The target is a thioredoxin-domain-containing protein from Pleosporomycetidae.

Target sequence: MVTEISAQSEFQTLLNDHTYLVADFFATWCPPCKAIAPLYEQLSKANSAPGKVTFTKINIDEVPELTAQFQISAIPTFLIFKNGKQIEEIRSANAPALKKNVENIAAEVKGGGAQEQEEEKKKLEFEEDF

Starting minibinder: GGDAFDEIEEFFETAKEIFEVMRELNDDLDEDDLEDIAEDLAESYYDFIRALADDDDDDDDDDLIEDFIEAFADYLLNN

Every structure and outcome here is a computed prediction, with no laboratory measurement behind it.

Round 1 places I18L/F48Y in the binder, and the result is likely a far poorer binder than the starting design. I18, in the first helix, rests against the target's A35, I36 and A95, while F48, in the second, meets the target's P31. The variant cannot be placed reliably on the target. Both mutations are conservative, so the exact shape or polarity of at least one side chain may matter. The starting sequence remains the working design.

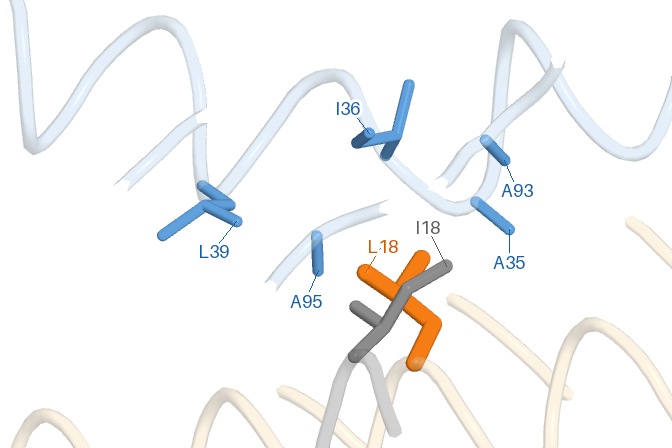
I18L near target A35, I36 and A95, with the old side chain gray, the new one orange and target residues blue. Each close-up shows one of several predicted models, with close polar atoms joined by dashes; some don't hold up in repeat predictions, and the text doesn't count them.

In round 2, predicted binding by the V21L/L25S variant trails far behind the working design. The binder's V21 sits among the target's L39, A95, P96 and K99, and its L25 covers target Q42, L43 and K99. No dependable binding arrangement emerges. Leucine may crowd the first site, or serine may leave the second without a nonpolar partner. Neither is kept.

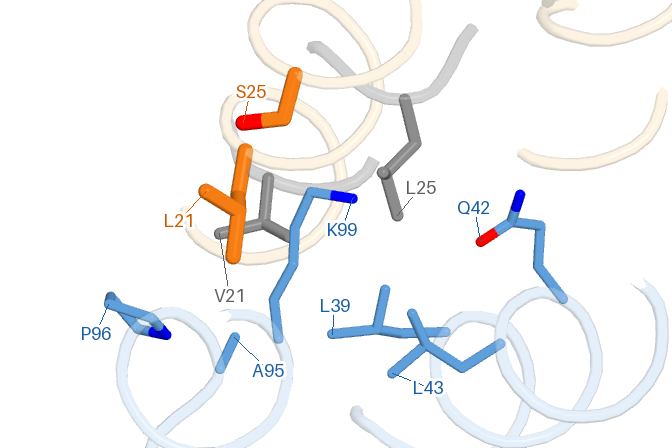
V21L/L25S beside target L39, Q42, L43 and K99.

Following T14Q/S44Q in round 3, the modelled complex shows improved binding. Binder T14 only grazes target A93, whereas the longer Q14 settles against it. Q44 keeps the serine's contacts with target K34 and A35. Elsewhere, binder F11 now engages target P31, P32 and A35, while L25 leaves target L43 and Y45 leaves target A35. The gain may reflect a slight reseating of the binder as much as either glutamine. Both enter the working design.

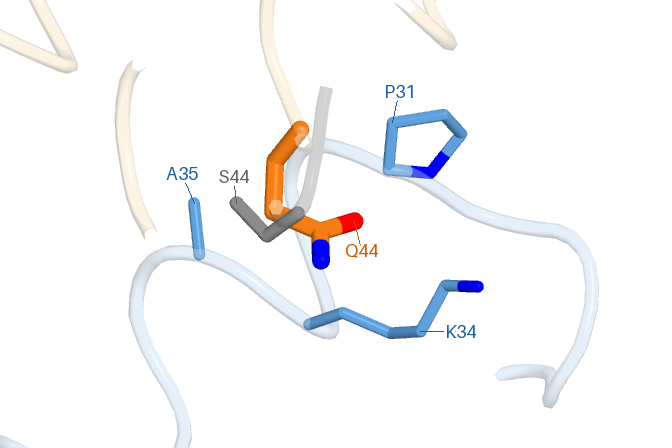
S44Q beside target P31, K34 and A35.

Round 4, M22I/E24L: predicted binding deteriorates sharply versus the working design. The binder's flexible M22 lies over target P38 and L39, and its E24 forms a salt bridge with target K99. Isoleucine is shorter and branched, and leucine cannot pair with a charge. Either could explain why the variant has no trustworthy placement, and both are dropped.

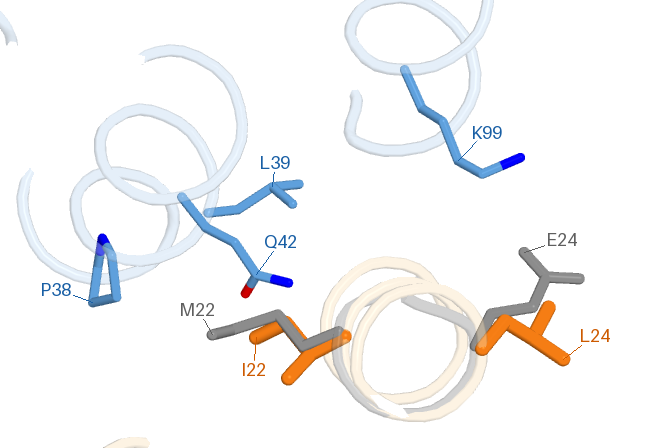
M22I/E24L, overlaid on the earlier pose, with target P38, L39 and K99.

Round 5 puts Q14K/E24K in the binder, likely making it much poorer than the working design. No reliable complex is found. K24 puts a positive charge where glutamate paired with the target's K99, plausibly turning attraction into repulsion. K14 adds another where glutamine rested on target A93, so the lost salt bridge is not the only suspect. The pair is discarded.

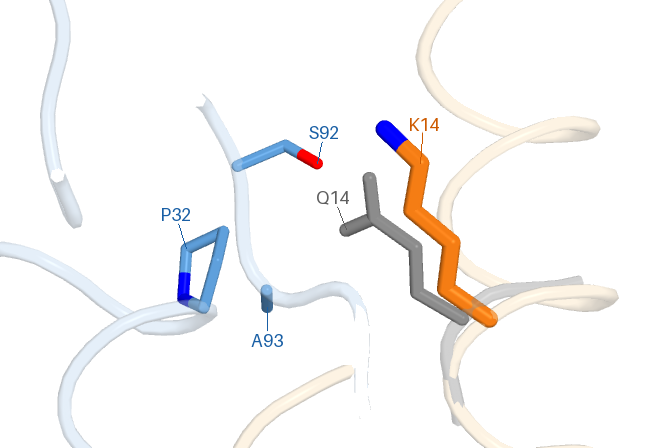
Q14K, overlaid on the earlier pose, near target P32, S92 and A93.

In round 6, binding by the F11W/Q44T variant is predicted to fall short of the working design. Binder F11 fits against target P31, P32 and A35, but the larger tryptophan only skims the prolines. T44 holds target A35 and loses K34. Binder Q14 and F48 also part from target A93 and P32, respectively, although L25 regains target L43. This end of the interface appears to loosen, and neither mutation stays.

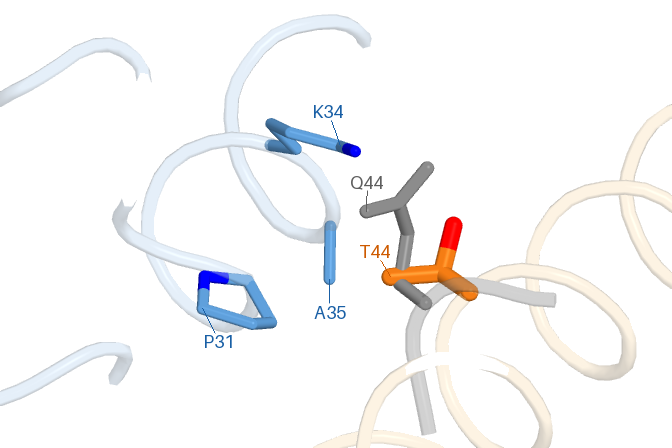
Q44T beside target P31, K34 and A35.

After Q14Y/E17L in round 7, the complex shows greatly impaired binding in the prediction. Binder Q14 and E17 lie against target A93 and P96, and with both replaced the binder finds no convincing position. Extra hydrophobic surface does not seem to be enough here, though the old contacts do not reveal which mutation is responsible. The working design stands.

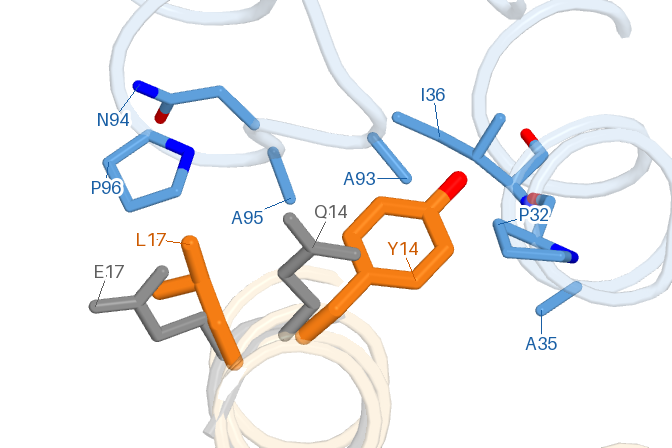
Q14Y/E17L, overlaid on the earlier pose, near target A93, N94 and P96.

Round 8, D47E/A51Q: computed binding improves over the working design. Binder D47, paired with target K34 in the starting design, by now lies against target P31, and glutamate preserves that contact. A51 has no steady partner, but Q51 reaches P31 and hydrogen-bonds to the backbone of target W29. That added reach is the likeliest source of the gain, although it is not tested apart from D47E. Both are carried forward.

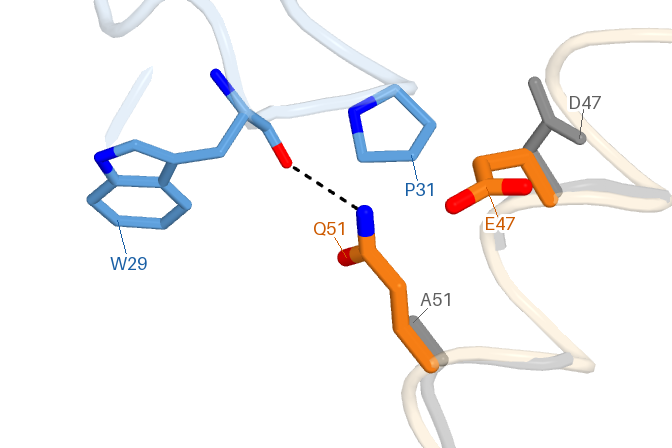
D47E/A51Q with target W29 and P31.

With A15V/K16V/L25V in round 9, the binder is likely better than the working design. Binder positions 15 and 16 make no lasting target contact before or after. L25 touches target Q42 and K99, while V25 touches L43 and K99, and the binder's loop residue N26 now nestles against Q42. A compact nonpolar side chain may let the end of the helix sit more snugly, though the other valines could act indirectly. All three join the working design.

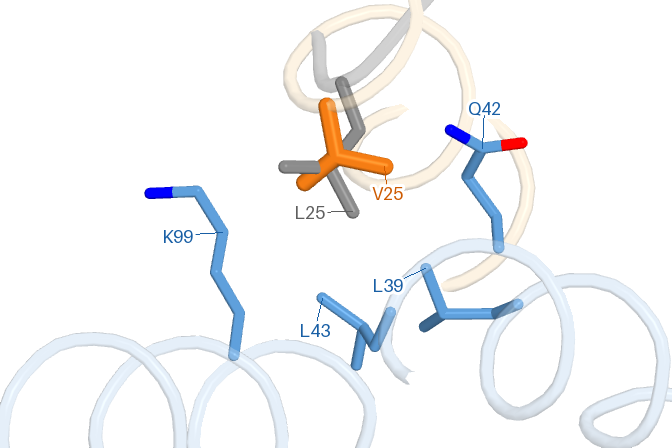
L25V with target Q42, L43 and K99, the old binder overlaid on the new pose.

In round 10, modelled binding by the I18F/Q44N variant lags far behind the working design, and its placement is unresolved. An aromatic ring may not fit where binder I18 meets target A35, I36 and A95. Asparagine keeps the amide of Q44 but may be too short to span target P31, K34 and A35. Neither is adopted.

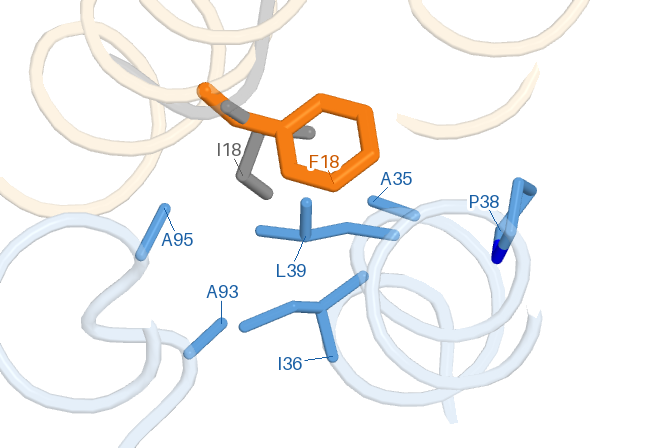
I18F, overlaid on the earlier pose, near target A35, I36 and A95.

Following N26M/D28G/R50K in round 11, the complex is expected to bind much less well. Binder M26 still touches target Q42 but loses the asparagine's hydrogen bond. Positions 28 and 50 stay clear of the target, though glycine could loosen the binder's loop. In the second helix, Q44 gains a hydrogen bond to the backbone of target A35, yet Q44 and E47 leave target P31 and F48 leaves P32. Weaker coverage of the prolines may compound the loss at Q42. The set is dropped.

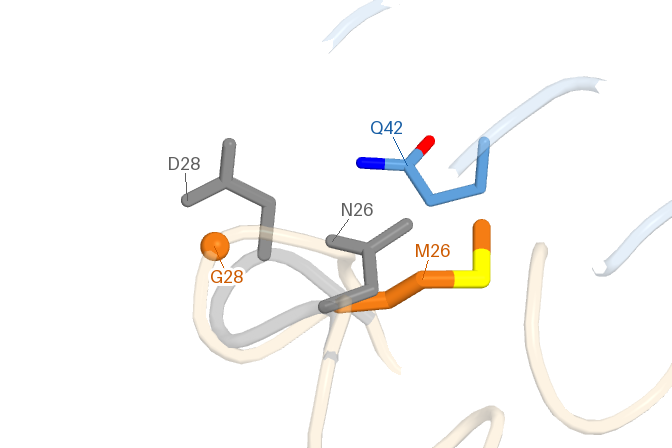
N26M/D28G near target Q42.

Round 12, E17W/E24H: predicted binding falls steeply versus the working design. Tryptophan brings bulk to the binder position facing target P96, and histidine removes the negative charge paired with target K99. As with the earlier variants lacking E24, no credible complex forms. Both mutations are set aside.

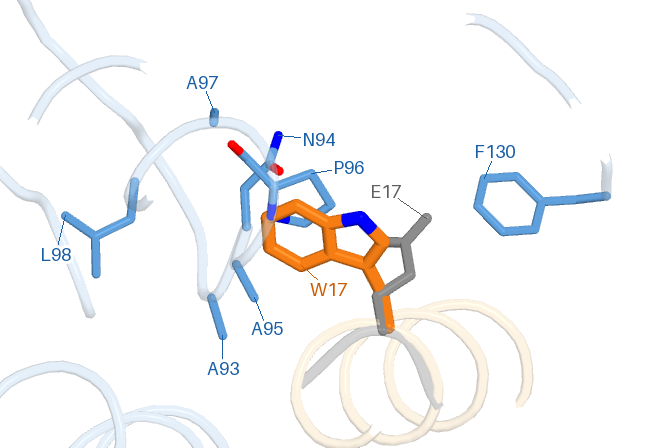
E17W, overlaid on the earlier pose, near target N94, A95 and P96.

Round 13 places E17W/F48M in the binder, which is likely poorer than the working design. W17 retains target P96 and adds N94, and M48 touches target P31 and P32 as phenylalanine does. The contacts do not explain the decline, though a flat ring may suit prolines better. Because W17 is accommodated here, E24H becomes the stronger suspect for the previous round's larger loss. Neither mutation is retained.

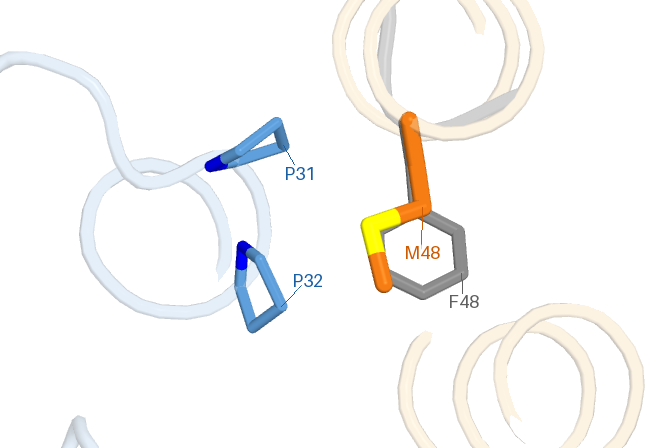
F48M beside target P31 and P32.

In round 14, predicted binding by the I18A/N26H/E47W variant drops far below the working design, with no dependable placement. Binder A18 probably leaves a gap against target A35, I36 and A95, H26 may miss the hydrogen bond to target Q42, and W47 adds bulk beside target P31. These effects cannot be separated, and all three mutations are discarded.

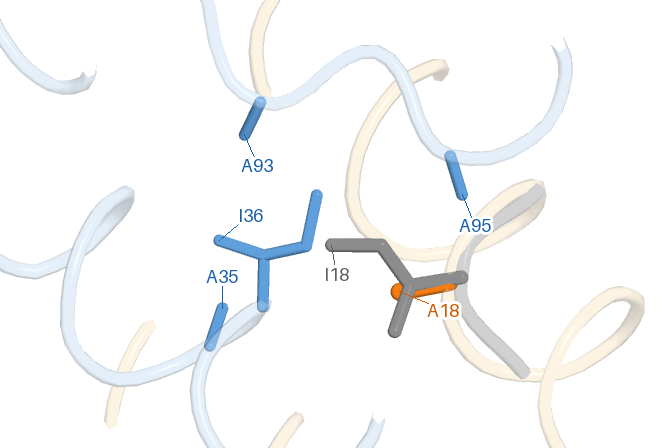
I18A, overlaid on the earlier pose, near target A35, I36 and A95.

After I18Q/E24Y in round 15, the modelled complex shows severely impaired binding. Binder Q18 brings a polar amide to the nonpolar patch around target I36, and Y24 gives up the salt bridge to target K99. The binder's position is again uncertain, as in every variant that alters either residue. The working design is unchanged.

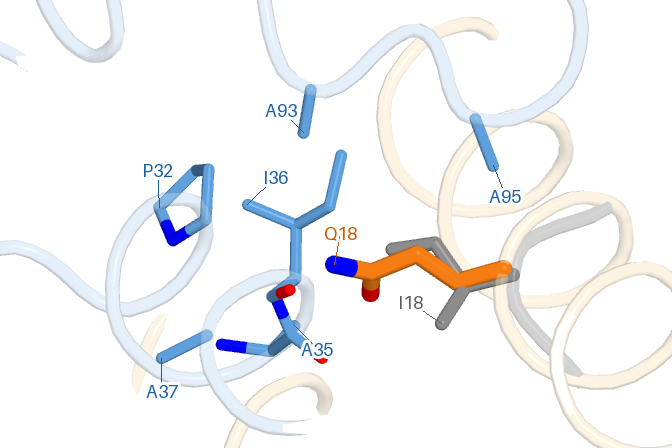
I18Q, overlaid on the earlier pose, near target A35, I36 and A95.

Round 16, F11Y/L41I: computed binding deteriorates greatly versus the working design. Binder Y11 hydrogen-bonds to the backbone of target P31 and still touches P32, but it loses target A35. So do I41 and Q44 in the binder's second helix, while V25 picks up target L39. The new hydrogen bond apparently cannot make up for uncovering A35, and the pair is left behind.

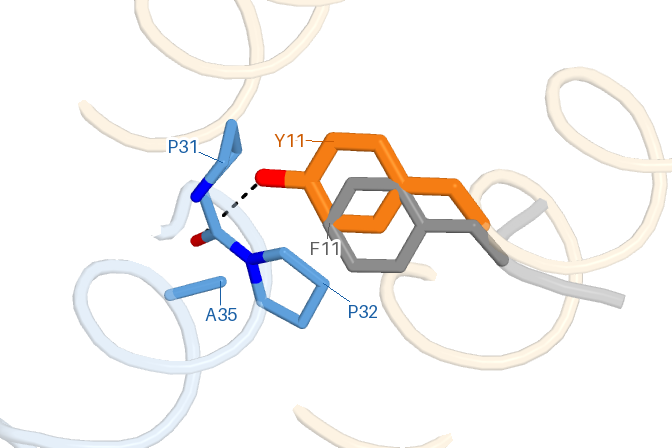
F11Y beside target P31, P32 and A35.

Round 17 puts F11M/Q44A in the binder, likely leaving it far poorer than the working design. Binder F11 and Q44 share target P31 and A35, with F11 also reaching P32 and Q44 reaching K34. Removing the ring and shortening the glutamine plausibly strips this patch of support, and no reliable complex results. Neither is kept.

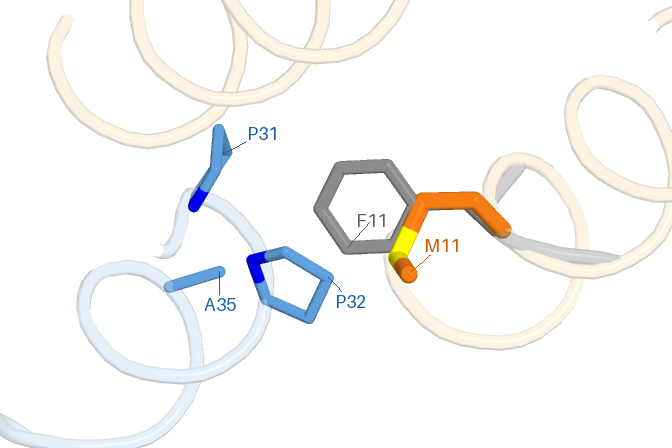
F11M, overlaid on the earlier pose, near target P31, P32 and A35.

In round 18, binding by the E9L/V15I/V21A variant is predicted to trail the working design. Binder position 9 stays off the target, and I15 only brushes target A35. A21 keeps target L39 but loses A95, P96 and K99. Binder N26 also loses its hold on target Q42, hydrogen bond included, as V25 moves against that residue. Alanine seems too small for the site at position 21, and the mutations are dropped.

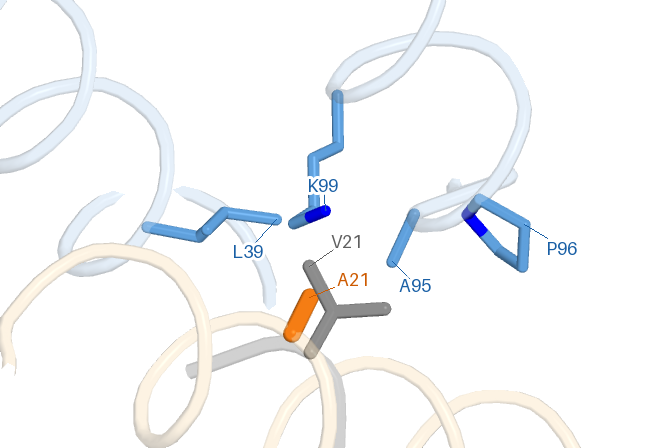
V21A among target L39, A95, P96 and K99.

Following Q14F/E47K/Q51K in round 19, the complex shows much weaker predicted binding. Binder F14 keeps target A93 and adds S92. However, K47 trades contact with target P31 for a position near the like-charged K34, K51 only grazes target W29 without the backbone hydrogen bond, and Q44 leaves P31. Repulsion and lost anchoring probably outweigh anything the ring adds. None is carried forward.

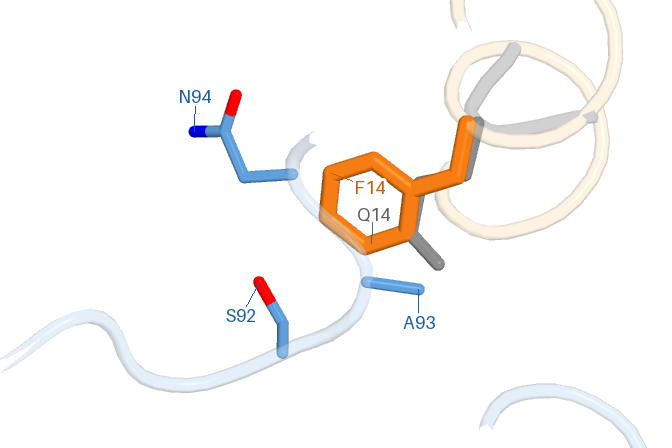
Q14F near target S92, A93 and N94.

The best design overall comes from round 9 and carries T14Q/A15V/K16V/L25V/S44Q/D47E/A51Q. It is predicted to bind far better than the starting design, with a confidently modelled interface.

Final minibinder: GGDAFDEIEEFFEQVVEIFEVMREVNDDLDEDDLEDIAEDLAEQYYEFIRQLADDDDDDDDDDLIEDFIEAFADYLLNN

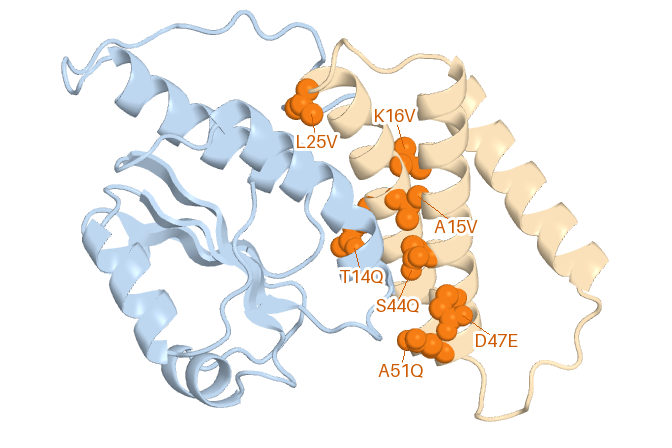
The final complex, with the target pale blue, the binder pale orange and side chains that differ from the start as orange spheres.

Since every round combines mutations, the preferences at single positions are inferences. The predictions favor closely fitted nonpolar side chains along the binder's first helix: I18 against target A35, I36 and A95, V21 among L39, A95, P96 and K99, M22 over P38 and L39, and V25 against L43 and K99. Variants with larger or smaller residues at 18 or 21 all fare worse. Around the target's P31, P32 and A35, the favored arrangement is phenylalanine at binder positions 11 and 48, supported by L41 and the long side chains of Q44 and E47.

At the edges, the predictions favor polar residues that reach a specific partner: binder E24 for the salt bridge to target K99, N26 for the hydrogen bond to target Q42, and Q51 for the backbone of target W29. Binder Q14 and E17 serve against target A93 and P96, where no variant with a bulkier or more hydrophobic replacement is predicted to do better. The things to avoid are positive charge facing the target's K34 or K99, loss of the acid at binder position 24, a shortened side chain at 44, and new contacts that come at the cost of covering the target's P31 and A35.